User: The target is a VRR-NUC domain-containing protein from Brachyspira.

Target sequence: MIVFRKIDEADRIKKYKRIRQLIEVEKRDKDPFRESQIQNMIIAYLNEQNIDYHPSMSGIKASSGLAKFMKSQGINEGHSDLIIYAKTKKHEILLLELKIVKGKLSDVQKEWLRNKAKKGYAVSVAYGYYDAVYKIERYLEDKPILYGIKNIKRHTRKINYFRLPNIRRFIRRIV

Starting minibinder: SLEEILEIIEELKETGDEGYEEIQDDVFDEAEEEFYRQNPDLILEDEDIVDREFKRFSERNKDKHLKILLKRVARRFL

Predicted complex (target, then binder):
């Protein structure tokens, strides 16, 4: 008899806690990964997980002549770095932009990604390797999309939202 | 009772219960999803602007999400 191992809530929570810890370690690294290293590592991760993907040519450095030709062929400089072909309940694909830990979106990238998100595409931006794994794993579990920079303020907002004084105050109001 | 739910939340928070943490994560994810649904122009916007707008959203919506939290805690732990 084959025993199927069920992933319970504790195992899922441990996974995300570990990934979040590794994100914080990566933020403090004095020799952080370069963008090409992050992309190579994510591709290895996707291959190991047997997840279909296609990279984009949007980040390739080109001479002015090659860049003009690439644009004439429809290459969009704002296109995300990866298209992840993994279907969820809500979405058919994930458009994932990869940045170094301290990276920023250009205005062109921000506008392009925002427009795709407004059209209903799953869009995410990852800052570092473990942040990318975190956002891919959340997407595969059909969790709401986390947009933009990994946000310490988001975690603080969550903790503050559910502080005991707020819960006590709410209960007193509805008694 | 609500007092029973509060006592349970106090204990779950003190012990760092992982099921309670997941309920918090899930409810907060719902709140963020609603925030961006109401404010699609804030997608990928500057953190300071998003933080300011989320505080306003929170003032209008926190009680709804706290109610959901209490219901889910009761379902799981009572």
């Amino acid at each position: 008899m084959i025993v199927f191992r069920k992933i319970d809530e504790a195992d899922r929570i441990k996974k995300y806690k570990r990934i979040r810890q590794l994100i914080e370690v990566e933020k403090r690294d004095k020799d952080p990964f370069r963008e090409s290293q992050i992309q190579n590592m994510i591709i290895a991760y996707l291959n190991e997980q047997n997840i279909d993907y296609h990279p984009s040519m949007s980040g390739i450095k080109a001479s002015s002549g090659l860049a003009k030709f690439m644009k004439s062929q429809g290459i969009n400089e704002g296109h995300s770095d990866l298209i992840i072909y993994a279907k969820t309940k809500k979405h058919e694909i994930l458009l994932l932009e990869l940045k170094i830990v301290k990276g920023k979106l250009s205005d062109v990238q921000k506008e392009w990604l925002r427009n795709k998100a407004k059209k209903g595409y799953a869009v995410s931006v990852a800052y570092g390797y473990y942040d990318a794994v975190y956002k891919i794993e959340r997407y595969l579990e059909d969790k709401p999309i986390l947009y933009g920079i990994k946000n310490i303020k988001r975690h603080t907002r969550k903790i503050n939202y559910f502080r005991l004084p707020n819960i006590r105050r709410f209960i007193r109001r509805i008694v | 009772s609500l007092e029973e739910i509060l006592e349970i939340i106090e204990e779950l928070k003190e012990t760092g219960d992982e099921g309670y943490e997941e309920i918090q994560d899930d409810v907060f994810d719902e709140a963020e999803e609603e925030f961006y649904r109401q404010n699609p122009d804030l997608i990928l916007e500057d953190e300071d602007i998003v933080d300011r707008e989320f505080k306003r959203f929170s003032e209008r919506n926190k009680d709804k999400h706290l109610k959901i939290l209490l219901k889910r805690v009761a379902r799981r732990f009572l």

Reply: All structures and binding outcomes here are computed, with no experiment behind them.

User: How does E to S at binder position 18 look for binding?

Reply: Unremarkable, with predicted binding unchanged. Serine in helix 2 rests against target I13, as glutamate does. The starting design remains the incumbent, the best so far and the base for the next substitution.

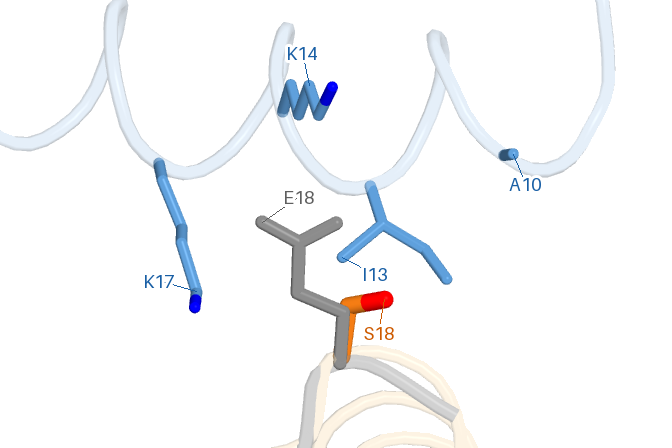
E to S at position 18 (old side chain gray, new orange), with target A10, I13, K14 and K17 in blue. Throughout, dashed lines are the polar contacts of just the one model drawn; only those that persist from model to model count as bonds in the text.

User: Does E to M at position 18 undermine what the incumbent does well?

Reply: No, it is predicted to keep pace. Methionine touches target A10 and K14 as well as I13, without evident benefit, so the incumbent stays.

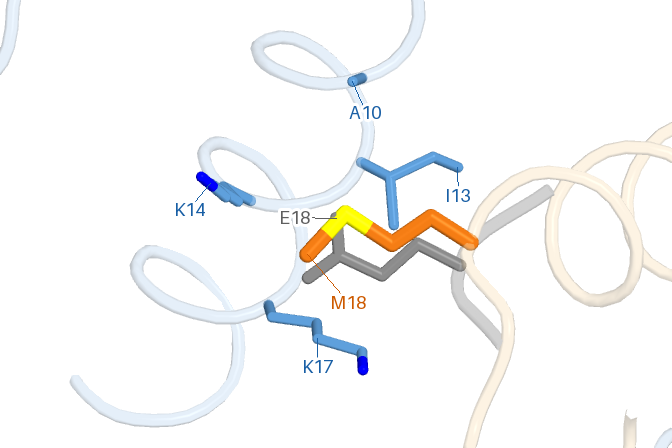
E to M at position 18, with target A10, I13 and K14.

User: Will D to E at position 25 and L to F at position 69 let the binder engage more strongly?

Reply: Yes, more strongly in the prediction, making this the incumbent. Binder E25 keeps the salt bridge to target K158 and adds R138 and R154, probably through its longer reach. Either residue at 69 contacts target F162. The bridges are a plausible cause, but neither substitution is tested alone.

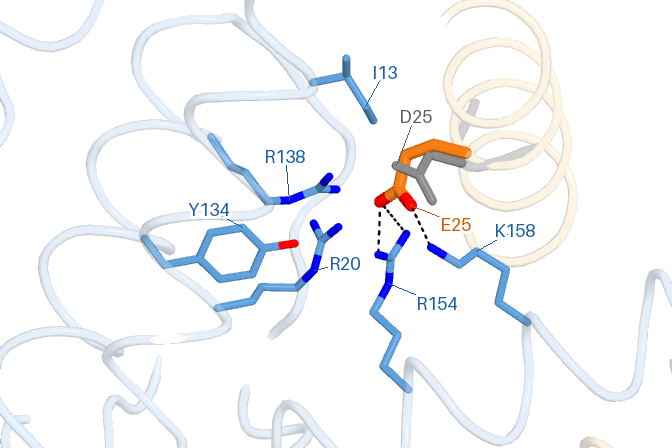
D to E at position 25, with target R138, R154 and K158.

User: Would E to D at position 21, F to E at position 28 and D to Q at position 41 hurt binding?

Reply: Yes, they're predicted to hurt badly. The binder shifts and loses salt bridges to target K17 from position 21 and K118 from 41. Its F28 lies against target R154, R157, K158, Y161 and F162; glutamate keeps only K158 and F162, while adding I159. Losing the ring's broad surface may contribute.

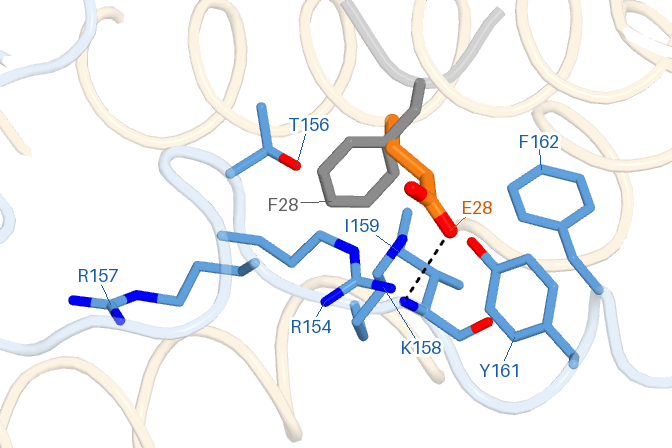
F to E at position 28, with target R154, R157, K158, I159, Y161 and F162.

User: Is H to L at position 65 better, worse or a tie?

Reply: Worse, as modelled. Binder H65 in helix 3 lies against target Y161 and hydrogen-bonds to it. Leucine's side chain cannot form that bond and only grazes target F162, which may explain the drop.

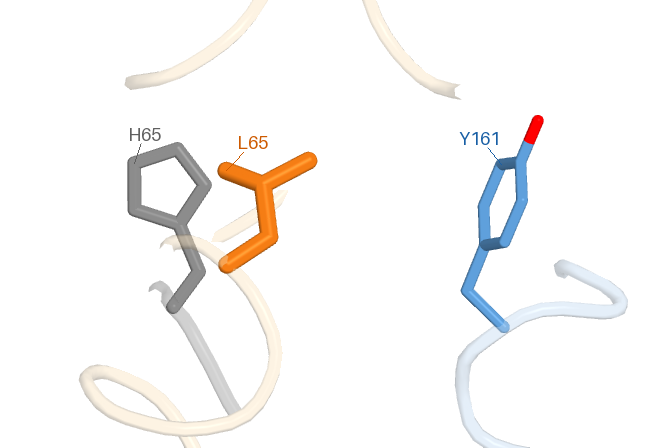
H to L at position 65, with target Y161.

User: What do I to E at position 43 and V to W at position 50 do to binding?

Reply: They greatly weaken predicted binding. In the binder's loop, I43 contacts target A117 and Y147, and its backbone bonds to R114. Glutamate keeps Y147 but trades the others for L146. Binder W50 gains packing against target I149 and R157. A charge may suit the loop's nonpolar contacts poorly, though tryptophan's bulk could also matter.

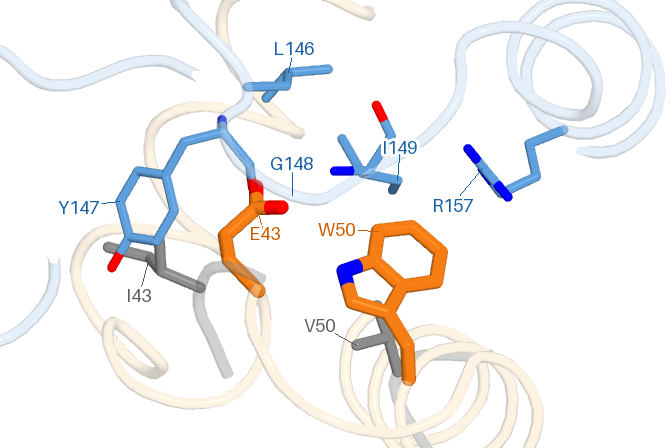
I to E at position 43 and V to W at position 50, with target L146, Y147, I149 and R157.

User: How do F to W at position 28, A to F at position 31 and D to W at position 51 look?

Reply: Very poor; predicted binding deteriorates sharply. Positions 28 and 31 leave target Y161, and 51 loses salt bridges to target K153 and R157. The binder shifts, its new tryptophans meeting target I152 and H155, which suggests too much combined bulk.

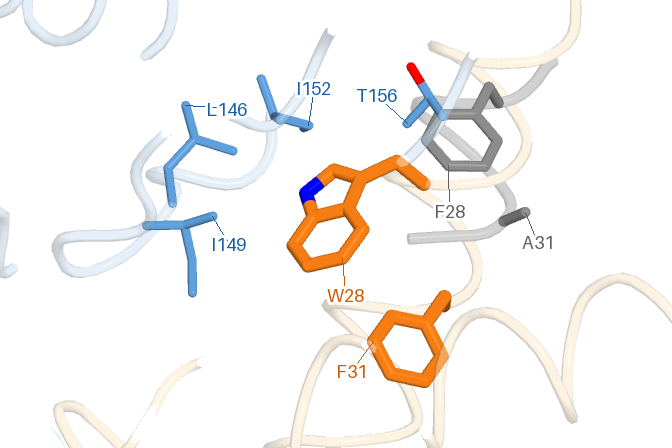
F to W at position 28 and A to F at position 31, with target L146, I149, I152 and T156.

User: Do K to M at position 13, E to D at position 45 and F to L at position 69 undermine the incumbent?

Reply: No, they are predicted to build on it, and all three carry forward. Binder M13 exchanges a hydrogen bond to target F162's backbone for nonpolar contact with L164. Position 45 switches its salt bridge from target K110 to R114, and binder L69 still meets target F162. Credit cannot be divided among them.

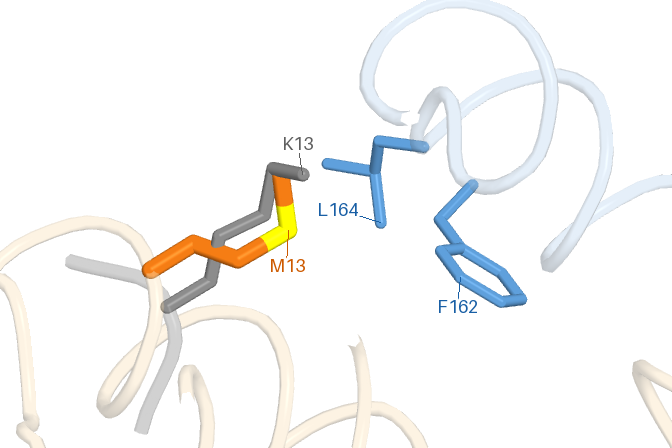
K to M at position 13, with target F162 and L164.

User: Will E to Q at position 47 make the binder engage more strongly?

Reply: No, less strongly, by prediction. Binder E47 forms a salt bridge with target K153, which neutral glutamine merely brushes. Their similar sizes suggest that charge is what counts.

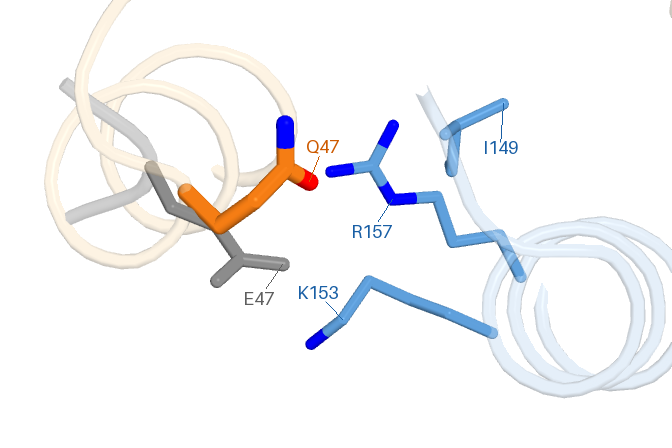
E to Q at position 47, with target I149, K153 and R157.

User: Would L to F at position 44 hurt how the binder sticks?

Reply: Yes, it's predicted to hurt. Binder L44 sits against target L113, R114 and Y147. Phenylalanine drops R114 but adds target L105, V123, V125 and a backbone hydrogen bond with Y147. Binder E33's salt bridge to target K90 disappears as another forms elsewhere, so the contacts don't clearly explain the decline.

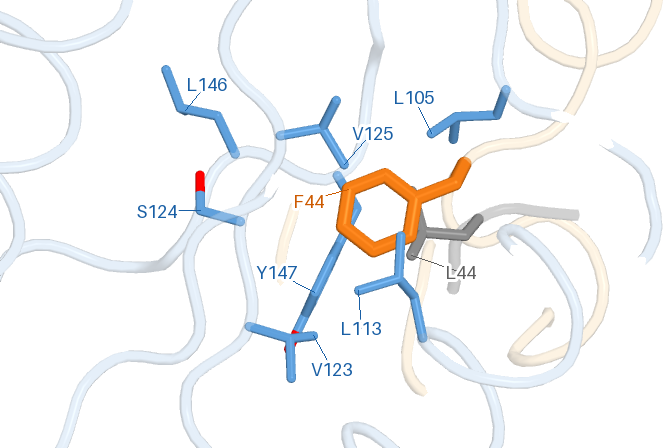
L to F at position 44, with target L105, L113, V123, V125 and Y147.

User: Better, worse or tie: Y to V at position 20, E to D at position 25 and K to Q at position 62?

Reply: Far worse, as computed. Binder V20 has no stable contact, though Y20 has little to lose, and Q62 adds a bond to target Y161's backbone. Shorter binder D25 gains target R20 but gives up R138 and R154, a possible cause alongside lost packing in binder helix 1.

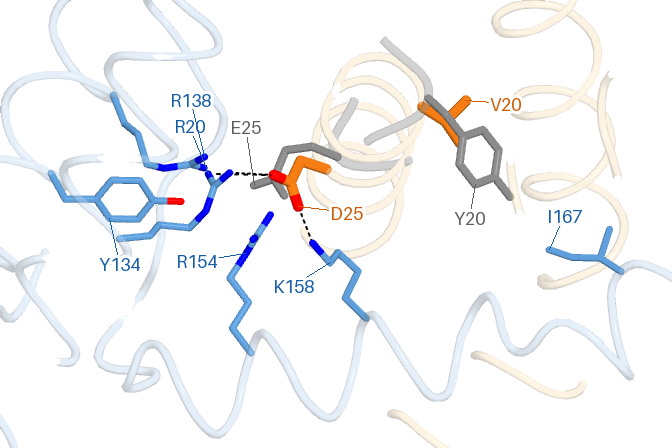
E to D at position 25 and Y to V at position 20, with target R20, R138, R154, K158 and I167.

User: What does V to I at position 27 do?

Reply: It strengthens predicted binding, and this design becomes the incumbent. Both side chains contact target F162, but isoleucine's extra carbon may fit more snugly. Binder E18 and E21 also gain contact with target I13, and binder D26 pairs with target R12.

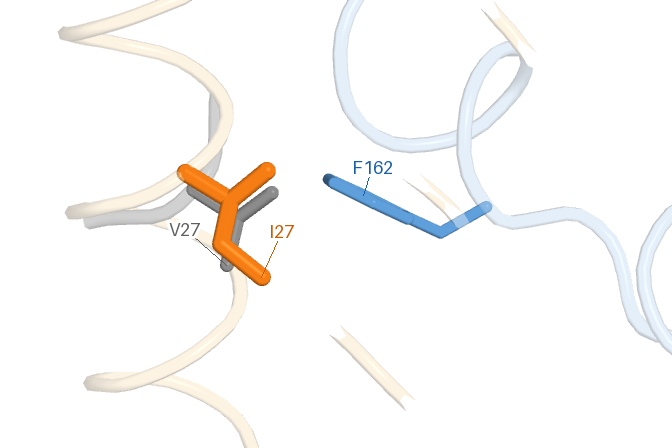
V to I at position 27, with target F162.

User: How does F to A at position 54 look?

Reply: Very poor; modelled binding deteriorates steeply. Binder F54 presses against target R157 and Y161, and alanine reaches neither. The binder shifts and its E25 loses its salt bridges, suggesting the ring holds the wider interface in place.

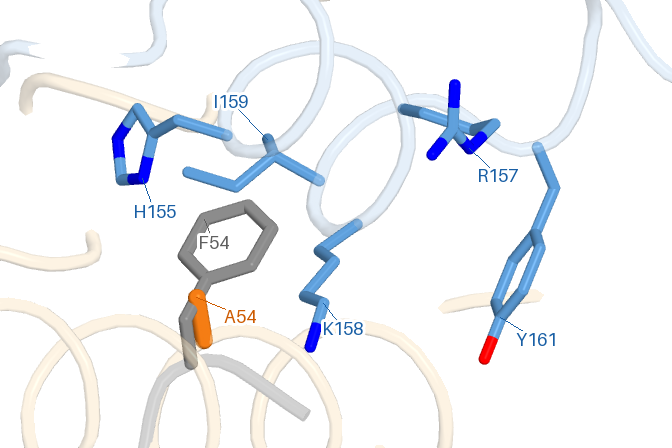
F to A at position 54, with target H155, R157 and Y161.

User: Do E to D at position 25, D to P at position 51 and H to N at position 65 undermine the incumbent?

Reply: Yes, severely, in the prediction. Positions 25 and 51 lose their salt bridges, 65 loses its hydrogen bond to target Y161, and the binder moves. Proline may also distort helix 3, but no single cause is isolated.

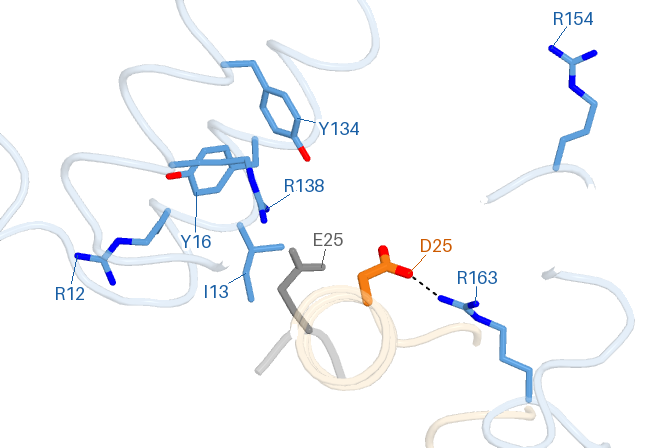
E to D at position 25, with target Y16, R138 and R154.

User: Will L to H at position 6 and E to P at position 21 strengthen engagement?

Reply: No, it is expected to be much weaker. Histidine keeps leucine's contacts with target R168 and I171 but is more polar. Proline loses target I13 and the K17 salt bridge, and may disrupt binder helix 2. Either could be responsible.

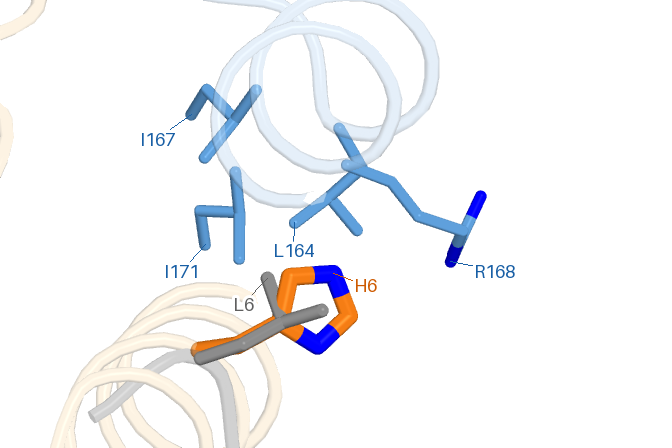
L to H at position 6, with target R168 and I171.

User: Would D to S at position 46, F to M at position 54 and L to I at position 66 hurt?

Reply: Yes, they're predicted to hurt greatly. Position 46 loses only a glancing contact with target K110, while 66 keeps target F170 and trades N166 and I167 for F162. Methionine at 54, like alanine, loses target R157 and Y161, making it a likely contributor.

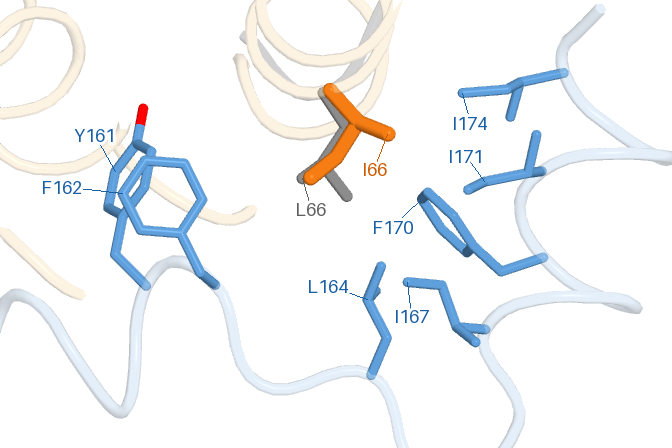
L to I at position 66, with target F162, I167 and F170.

User: Which design is best overall, and what does this target want?

Reply: The incumbent, carrying M13, E25, I27 and D45, is predicted to bind far better than the start.

Its sequence: SLEEILEIIEELMETGDEGYEEIQEDIFDEAEEEFYRQNPDLILDDEDIVDREFKRFSERNKDKHLKILLKRVARRFL

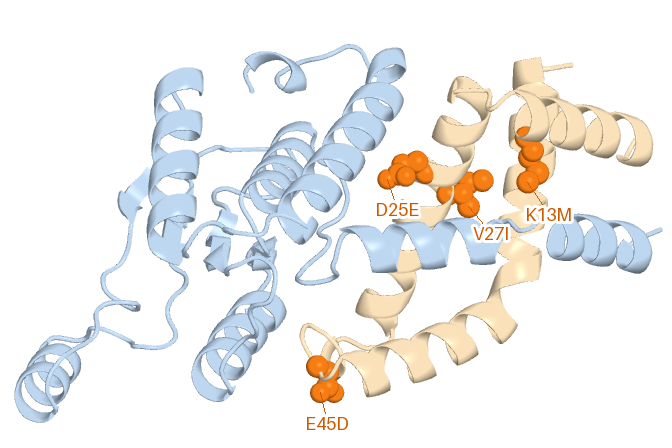
The final complex, with the target pale blue, the binder pale orange and side chains differing from the start as orange spheres.

The predictions favor nonpolar packing around target Y161 and F162: phenylalanine at binder positions 54 and probably 28, and isoleucine at 27, supported by hydrogen-bonding histidine at 65. They also favor acids facing the target's basic residues: glutamate at 47 for K153 and, judging from combined substitutions, glutamate at 25 for R138, R154 and K158, and aspartate at 51 for K153 and R157. Binder I43 and L44 supply aliphatic contact with target Y147, while position 18 tolerates variety.

They disfavor removing those rings or charges and enlarging binder L44 to phenylalanine. Designs with helical prolines or several bulky additions also fare badly.